# Designing a minibinder against the sulfurtransferase GlpE

The target is the thiosulfate sulfurtransferase GlpE from Usitatibacter, and the sequence used may be one domain of the protein.

Target sequence: MANAPVVREIPATELKAMFDRGETFELIDVRTRAERSIAEIHGSRLLDQGSYDALTQLDHDTPLVFTCHHGERSRQAAQHFAQLGFENVSNVSDGIDGWSLSVDPGVRRY

Starting binder, a three-helix design of 65 residues: MSKKEKRARRLIRRALKKLERKRKQGKDSFEVSFGKKILKDAYKRPDPESVGSRDFLIFARFILQ

In silico complex, binder last:
């Protein structure tokens, strides 16, 4: 078997369900600071040099969930962390746009 | 290639040039290296106007602001 990392693709509605179940995970926002100033998912942290350094120090069984605007940038970040050895990595496939449409219409779309 | 595709590739190329200038200035090494990787991959895709490409184009626009 090739050494391809496994990233689970989940819709924003599953992210909501994870919150509702009280699951513990790191929710990582892979957008620009300018984008984050428009809107954000509550409980998310921006991926920058500082948070990247902190995340790479976590135990590799720590659940990580990545999100961006439409799920493409975050999929690449998720794959990077899976390649670093993280065992429980998910990508929000429809991003904050999907979150706004399907979960929280109060989150501004752009 | 279509007019929309040509515009998308120009936008991505301009964003890549801006990230390269930031790298040469020593600014924000993680954001620059990750952003360049993302946009280089987007630039290579056969149809940068696809639904999946919208995320990359939004990213490029915010880099250029």

The site on the target includes the loop from C68 to G71 and the following helix, which carries E72, R73, Q76 and A77. It also takes in target V30, T32 to E35, I38 and Y110, and a patch formed by L47, D48, Q49 and Y52.

All structures and outcomes here come from computation, not measurement. Each variant is built on the best design so far, the incumbent, and compared with it. Replacements and numbered positions always refer to the binder.

## Variant 1

The replacements are L to K at position 16, F to L at position 34 and D to E at position 55. Binder L16 has no stable target contact, and F34 rests against target V30 and A77. Binder D55 hydrogen-bonds to the backbone of target H70 and R73 and forms a salt bridge with R73.

Together they render the binder far less potent in the prediction, and the starting design stays. No reliable bound arrangement emerges. A longer acid and a smaller hydrophobic side chain could each spoil the fit.

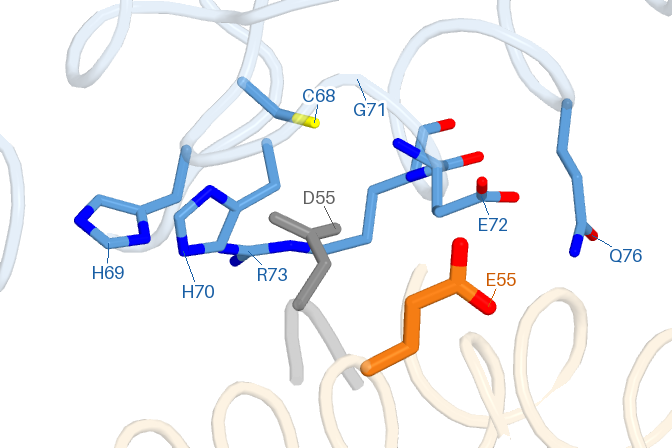
D to E at position 55, overlaid on the earlier pose, with the old side chain gray, the new one orange, and target C68 to R73 and Q76 blue. Each close-up shows one of several predicted models, with close polar atoms joined by dashes; the discussion ignores those that don't recur across predictions.

## Variant 2

This variant has F to H at position 30, R to V at position 45 and G to H at position 52. Binder F30 lies against target L47, D48, Q49 and Y52, binder R45 sits near the like-charged target R75, and binder G52 grazes target E72.

The result is a large predicted affinity loss, leaving the incumbent in place. The complex cannot be modelled with confidence. Histidine may be too polar for the patch around target L47 and Y52, but its effect is not isolated.

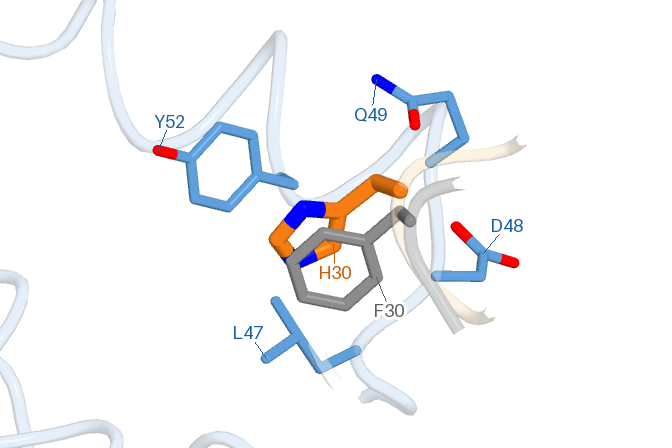
F to H at position 30, with target L47, D48, Q49 and Y52.

## Variant 3

The changes are S to K at position 33, D to N at position 41 and S to N at position 50. Neither serine contacts the target consistently, while binder D41 just reaches target Q76.

Predicted affinity following these replacements turns out higher, and all three pass into the new incumbent. Binder N41 now lies against target Q76 and hydrogen-bonds to it, binder N50 brushes target E72, and binder F34 gains contact with target L47. Unlike a carboxylate, an amide can both donate and accept hydrogen bonds, so N41 is a plausible, though unproven, source of the gain.

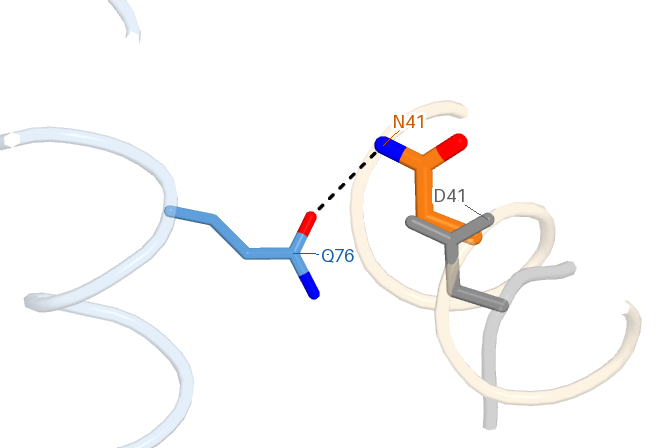
D to N at position 41, with target Q76.

## Variant 4

Here the replacements are F to R at position 30, F to I at position 34 and D to I at position 55. The two phenylalanines cover target residues including V30, L47, Y52 and A77. The aspartate bonds to the backbone of target H69, H70, E72 and R73.

The combination appears to impair modelled binding severely and is dropped. No dependable pose results. Isoleucine cannot make the aspartate's hydrogen bonds, and losing two aromatic rings probably adds to the cost.

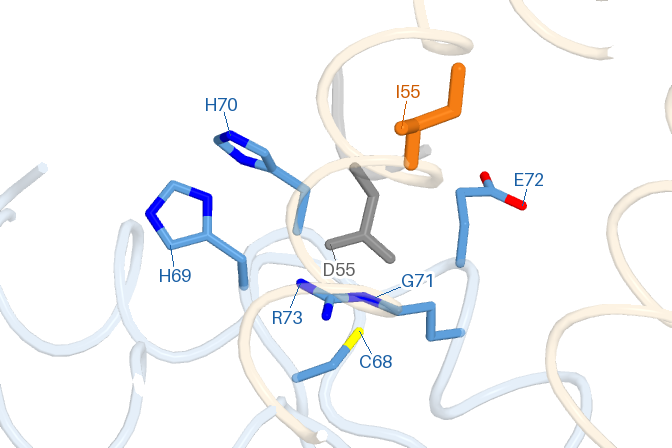
D to I at position 55, overlaid on the earlier pose, with target C68 to R73.

## Variant 5

This variant pairs E to K at position 5 with F to N at position 59. Binder E5, in the first helix, has no lasting target contact. Binder F59, in the third, presses against target T32 and R73.

Engineered into the incumbent, the pair greatly loosens predicted binding and is not kept. The binder's placement becomes uncertain. Loss of the ring is the likelier cause, since only that replacement lies at the interface.

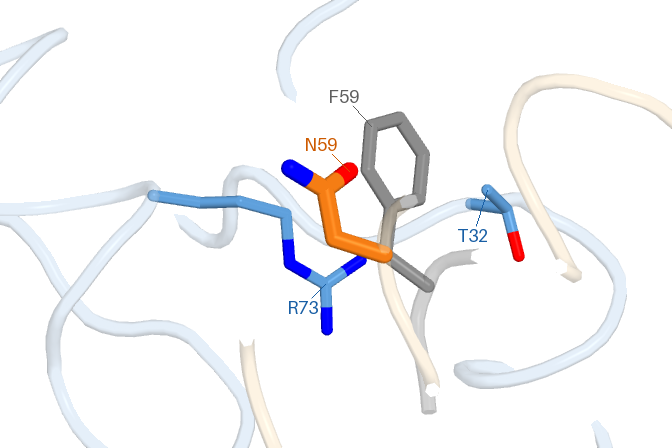
F to N at position 59, with target T32 and R73.

## Variant 6

F to N at position 59 now comes with V to P at position 51. The valine has no stable partner on the target, while the phenylalanine touches target T32 and R73.

These replacements render the binder much less potent as modelled, so the incumbent stands. Binder N59 hydrogen-bonds to target R73 but no longer reaches T32, and binder P51 skims target H70. Binder R54 loses target H70, and binder D55 loses its bond to the target E72 backbone. A hydrogen bond seems a poor substitute for the ring's packing, although proline may also disturb the third helix.

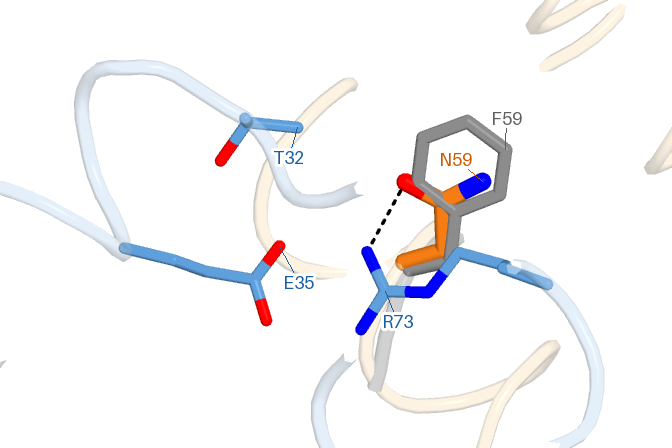
F to N at position 59, with target T32, E35 and R73.

## Variant 7

The replacements are I to Y at position 38, S to D at position 53 and F to L at position 59. Binder I38 sits against target R73 and Q76, with a backbone hydrogen bond to Q76. Binder S53 grazes target E72, and binder F59 spans target T32 and R73.

The variant gives a predicted affinity loss and is set aside. The tyrosine keeps both neighbours but lacks the hydrogen bond, the aspartate finds no steady partner, and the leucine touches only target R73. As with asparagine at position 59, losing target T32 may contribute.

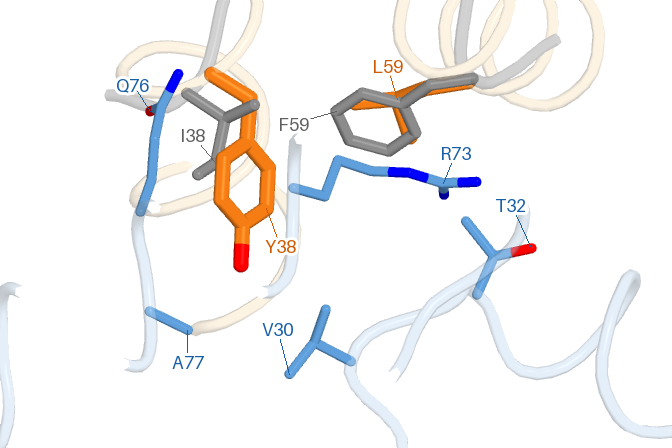
I to Y at position 38 and F to L at position 59, with target V30, T32, R73, Q76 and A77.

## Variant 8

This variant combines N to K at position 50 with D to Y at position 55. Binder N50 lightly touches target E72, while binder D55 bonds to the backbone around target H70 and pairs with target R73.

Computed affinity turns out far lower, and neither replacement is retained. There is no trustworthy pose to inspect. A bulky, neutral tyrosine is probably unable to stand in for a small anion held against the backbone.

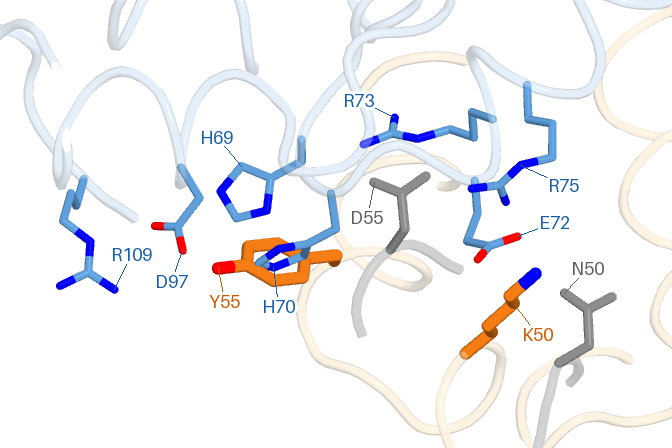
D to Y at position 55 and N to K at position 50, overlaid on the earlier pose, with target residues including H69, H70, E72 and R73.

## Variant 9

The changes are R to K at position 10, in the first helix, and S to T at position 29, in a loop. Neither original residue contacts the target consistently.

They appear to have essentially no effect on predicted binding, and the incumbent is kept. The new residues make no stable contacts either, which fits conservative changes outside the interface.

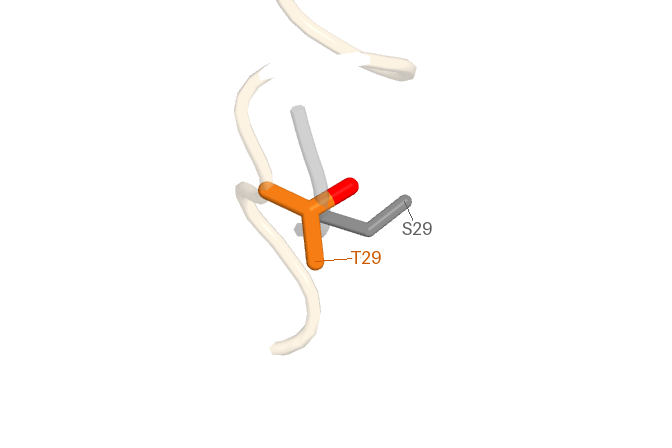
S to T at position 29, with no target residue near enough to draw.

## Variant 10

This variant has N to T at position 50 and F to H at position 59. The asparagine brushes target E72, and the phenylalanine rests on target T32 and R73.

Engineered into the incumbent, the pair roughly preserves predicted binding but is not carried forward. Binder T50 has no steady contact. Binder H59 keeps both target T32 and R73 and adds a hydrogen bond to R73. Set beside asparagine and leucine, this suggests that position 59 benefits from a flat ring reaching both residues, even a polar one.

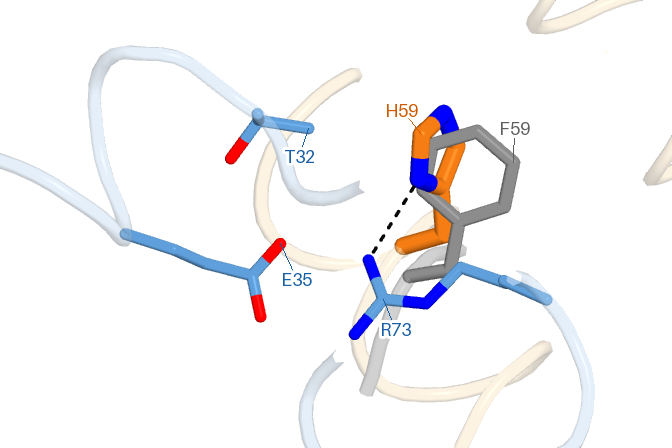
F to H at position 59, with target T32, E35 and R73.

## Variant 11

The replacements are D to N at position 55 and F to S at position 62. Binder D55 makes backbone hydrogen bonds and a salt bridge to target R73. Binder F62 nestles among target A34, E35, I38 and Y110.

The pair renders the binder far less potent in the model and is discarded. No convincing complex forms. Asparagine keeps the aspartate's size but removes its charge, and serine gives up a broad packing surface, so either could be responsible.

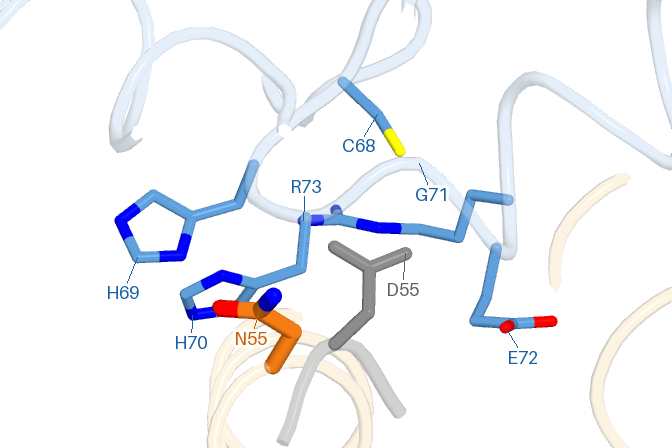
D to N at position 55, overlaid on the earlier pose, with target C68 to R73.

## Variant 12

Two neighbours in the third helix change: S to Y at position 53 and R to F at position 54. The serine just reaches target E72, and the arginine lies against target H70.

This variant brings a large predicted affinity loss, and the incumbent remains. Its pose is too uncertain for contacts to explain the result. Two large rings may crowd the helix's approach to the target loop.

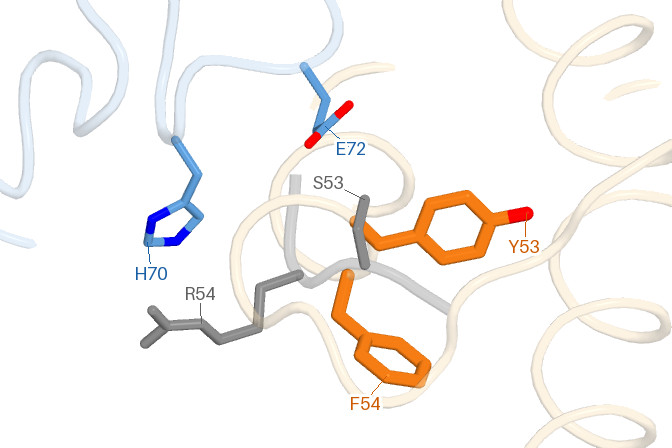
S to Y at position 53 and R to F at position 54, overlaid on the earlier pose, with target H70 and E72.

## Variant 13

The changes are I to V at position 38 and F to I at position 62. Binder I38 contacts target R73 and Q76, while binder F62 contacts target A34, E35, Y110 and the target's own I38.

Predicted affinity following the pair turns out lower, so it is not adopted. The valine retains only target Q76, and the new isoleucine only target E35. Binder E31 also loses a salt bridge to target R33. Both replacements remain hydrophobic, which suggests that size and reach matter at one or both positions.

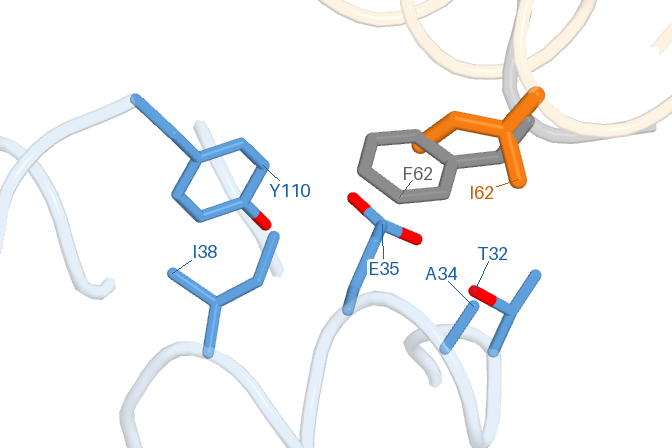
F to I at position 62, with target T32, A34, E35, I38 and Y110.

## Variant 14

This variant carries G to A at position 52 and F to V at position 56. In the incumbent, the glycine has no stable target contact, and the phenylalanine leans on target E72 and R73.

The pair appears to improve predicted binding, and this variant becomes the incumbent. Binder A52 now sits against target E72, which binder V56 only grazes. Binder F30 regains a backbone hydrogen bond to target Q49, while binder E31 trades its salt bridge with target R33 for contact with target D48. Alanine may stabilize the helix while adding a contact, and valine may let the binder settle differently, but their shares cannot be separated.

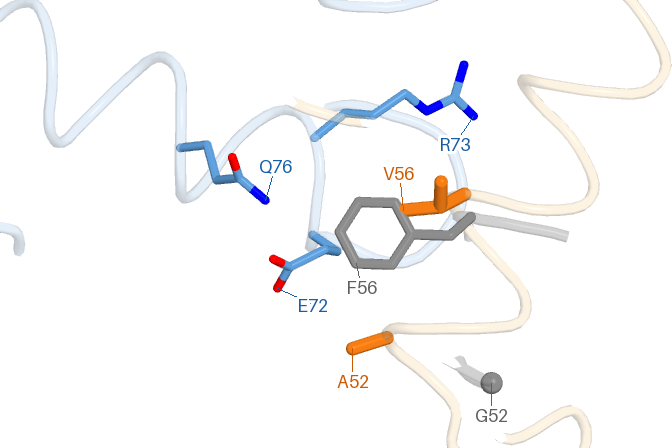
F to V at position 56 and G to A at position 52, with target E72, R73 and Q76.

## Variant 15

The replacements are D to S at position 55 and Q to F at position 65. Binder D55 bonds to the backbone of target H70, E72 and R73 and pairs with the R73 side chain. The terminal glutamine skims target A34.

Engineered into the incumbent, these changes sharply loosen computed binding and are dropped. No reliable pose is found. Serine is probably too short, and lacks the charge, to reproduce the aspartate's network.

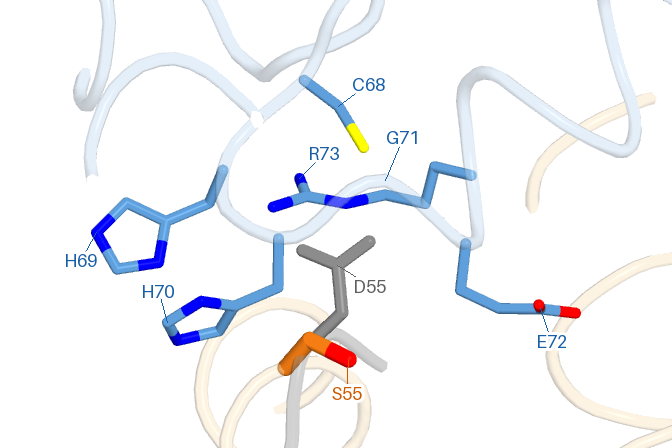
D to S at position 55, overlaid on the earlier pose, with target C68 to R73.

## Variant 16

Here D to E at position 55 accompanies L to F at position 57. The aspartate engages target H70, E72 and R73, whereas the leucine has no consistent target contact.

The pair renders the binder far less potent in the prediction, and the incumbent holds. Binder E55 keeps the salt bridge to target R73, touches C68 and bonds to the backbone of H70, G71 and E72. Binder F57 finds no steady partner. These contacts do not explain so large a loss. The extra methylene may strain the fit, or the new ring may affect the binder's own packing.

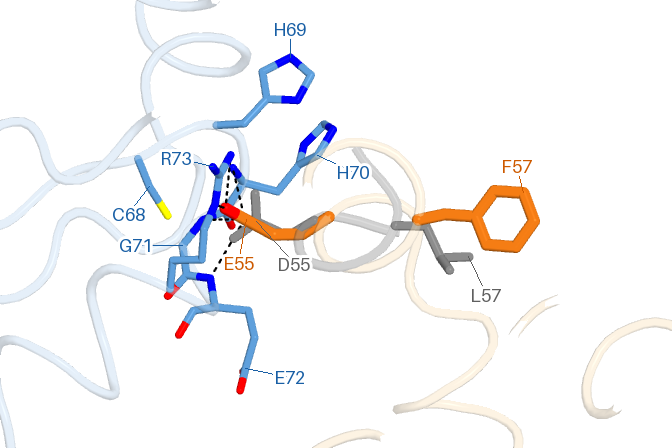
D to E at position 55 and L to F at position 57, with target C68 to R73.

## Variant 17

This variant has F to T at position 34 and N to V at position 41, both in the second helix. The phenylalanine covers target Q76 and A77, and the asparagine hydrogen-bonds to target Q76.

The outcome is a large predicted affinity loss, and neither change is kept. The binder cannot be placed with confidence. Likely causes are the lost ring and amide, along with the weak helix preference of two beta-branched residues.

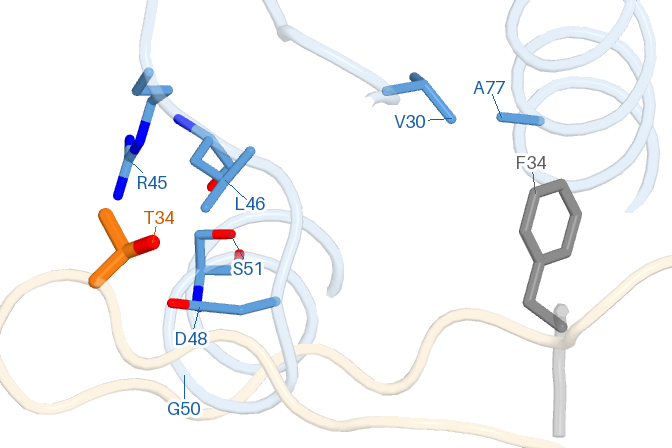
F to T at position 34, overlaid on the earlier pose, with target residues including V30, L46, D48 and A77.

## Variant 18

The replacements are E to F at position 31, D to E at position 55 and F to D at position 62. Binder E31 touches target D48 and bonds to the Q49 backbone. Binder D55 engages target H70, E72 and R73, and binder F62 covers target T32, A34, E35, I38 and Y110.

Modelled affinity turns out far lower, leaving the incumbent unchanged. No dependable complex emerges. An aspartate at position 62 would probably lose packing and repel target E35, on top of any cost from lengthening position 55.

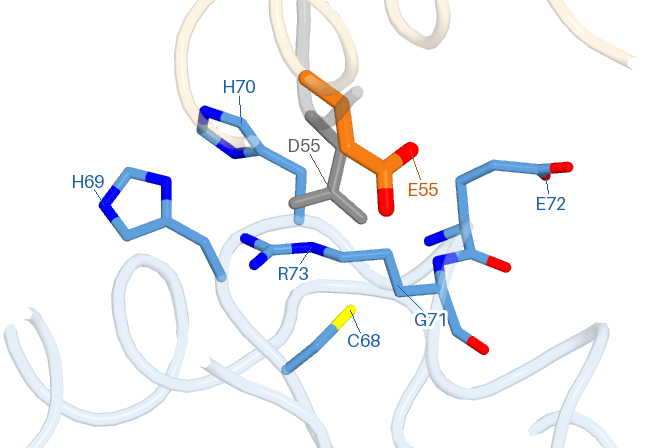
D to E at position 55, overlaid on the earlier pose, with target C68 to R73.

## Variant 19

The changes are E to R at position 31, I to E at position 58 and Q to I at position 65. Binder E31 lies beside the like-charged target D48 and bonds to the Q49 backbone. Binder I58 rests on target H69, and binder Q65 brushes target A34.

The set appears to impair predicted binding greatly and is not adopted. The new arginine bonds to the backbone of target R31 and L47 but approaches the positive target R33. The new glutamate hydrogen-bonds to target H69 but sits near the negative target E35, and binder I65 makes no stable contact. Trading one like-charge pairing for two may outweigh the new hydrogen bonds.

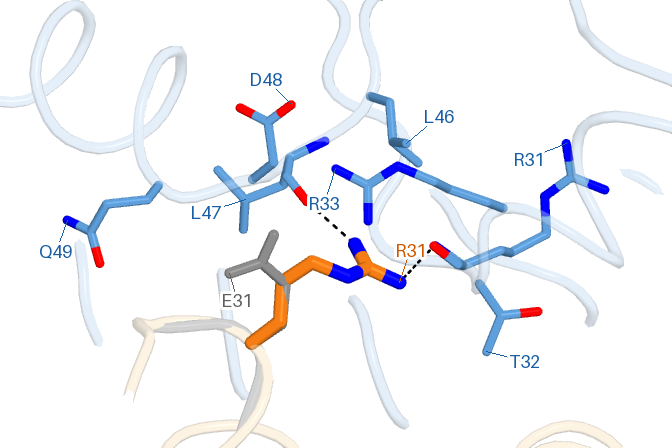
E to R at position 31, with target R31 to R33 and L46 to Q49.

## The final design and what the target wants

The best design is variant 14, whose predicted binding is far better than the starting design's and whose interface is modelled with confidence. It carries S to K at position 33, D to N at position 41, S to N at position 50, G to A at position 52 and F to V at position 56.

Final sequence: MSKKEKRARRLIRRALKKLERKRKQGKDSFEVKFGKKILKNAYKRPDPENVASRDVLIFARFILQ

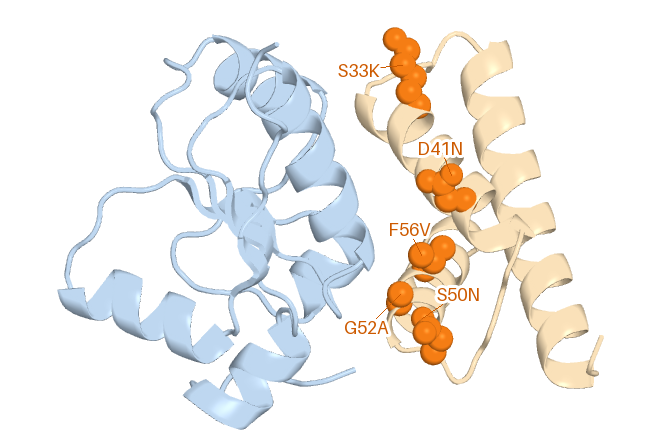
The whole final complex, with the target pale blue, the binder pale orange and side chains that differ from the start as orange spheres.

The predictions favor an aspartate at binder position 55, where a short acid can bond to the backbone of target H70, E72 and R73 and pair with the charge of R73. Every variant with E, N, S, I or Y there fares far worse, although each also carries other replacements.

Around it, they favor broad packing from the second and third helices: phenylalanine at position 30 against target L47 and Y52, at position 34 against target Q76 and A77, and at position 62 against target A34, E35, I38 and Y110. Position 59 does best with a ring, F or H, spanning target T32 and R73. Isoleucines at positions 38 and 58 complete the surface. An amide at position 41 facing target Q76 and small side chains at positions 52 and 56 beside target E72 accompany the predicted gains, though none is tested alone.

The predictions argue against changing the aspartate, shrinking the main packing residues, putting large rings at positions 53 and 54 together, or placing like charges beside target R33 and E35.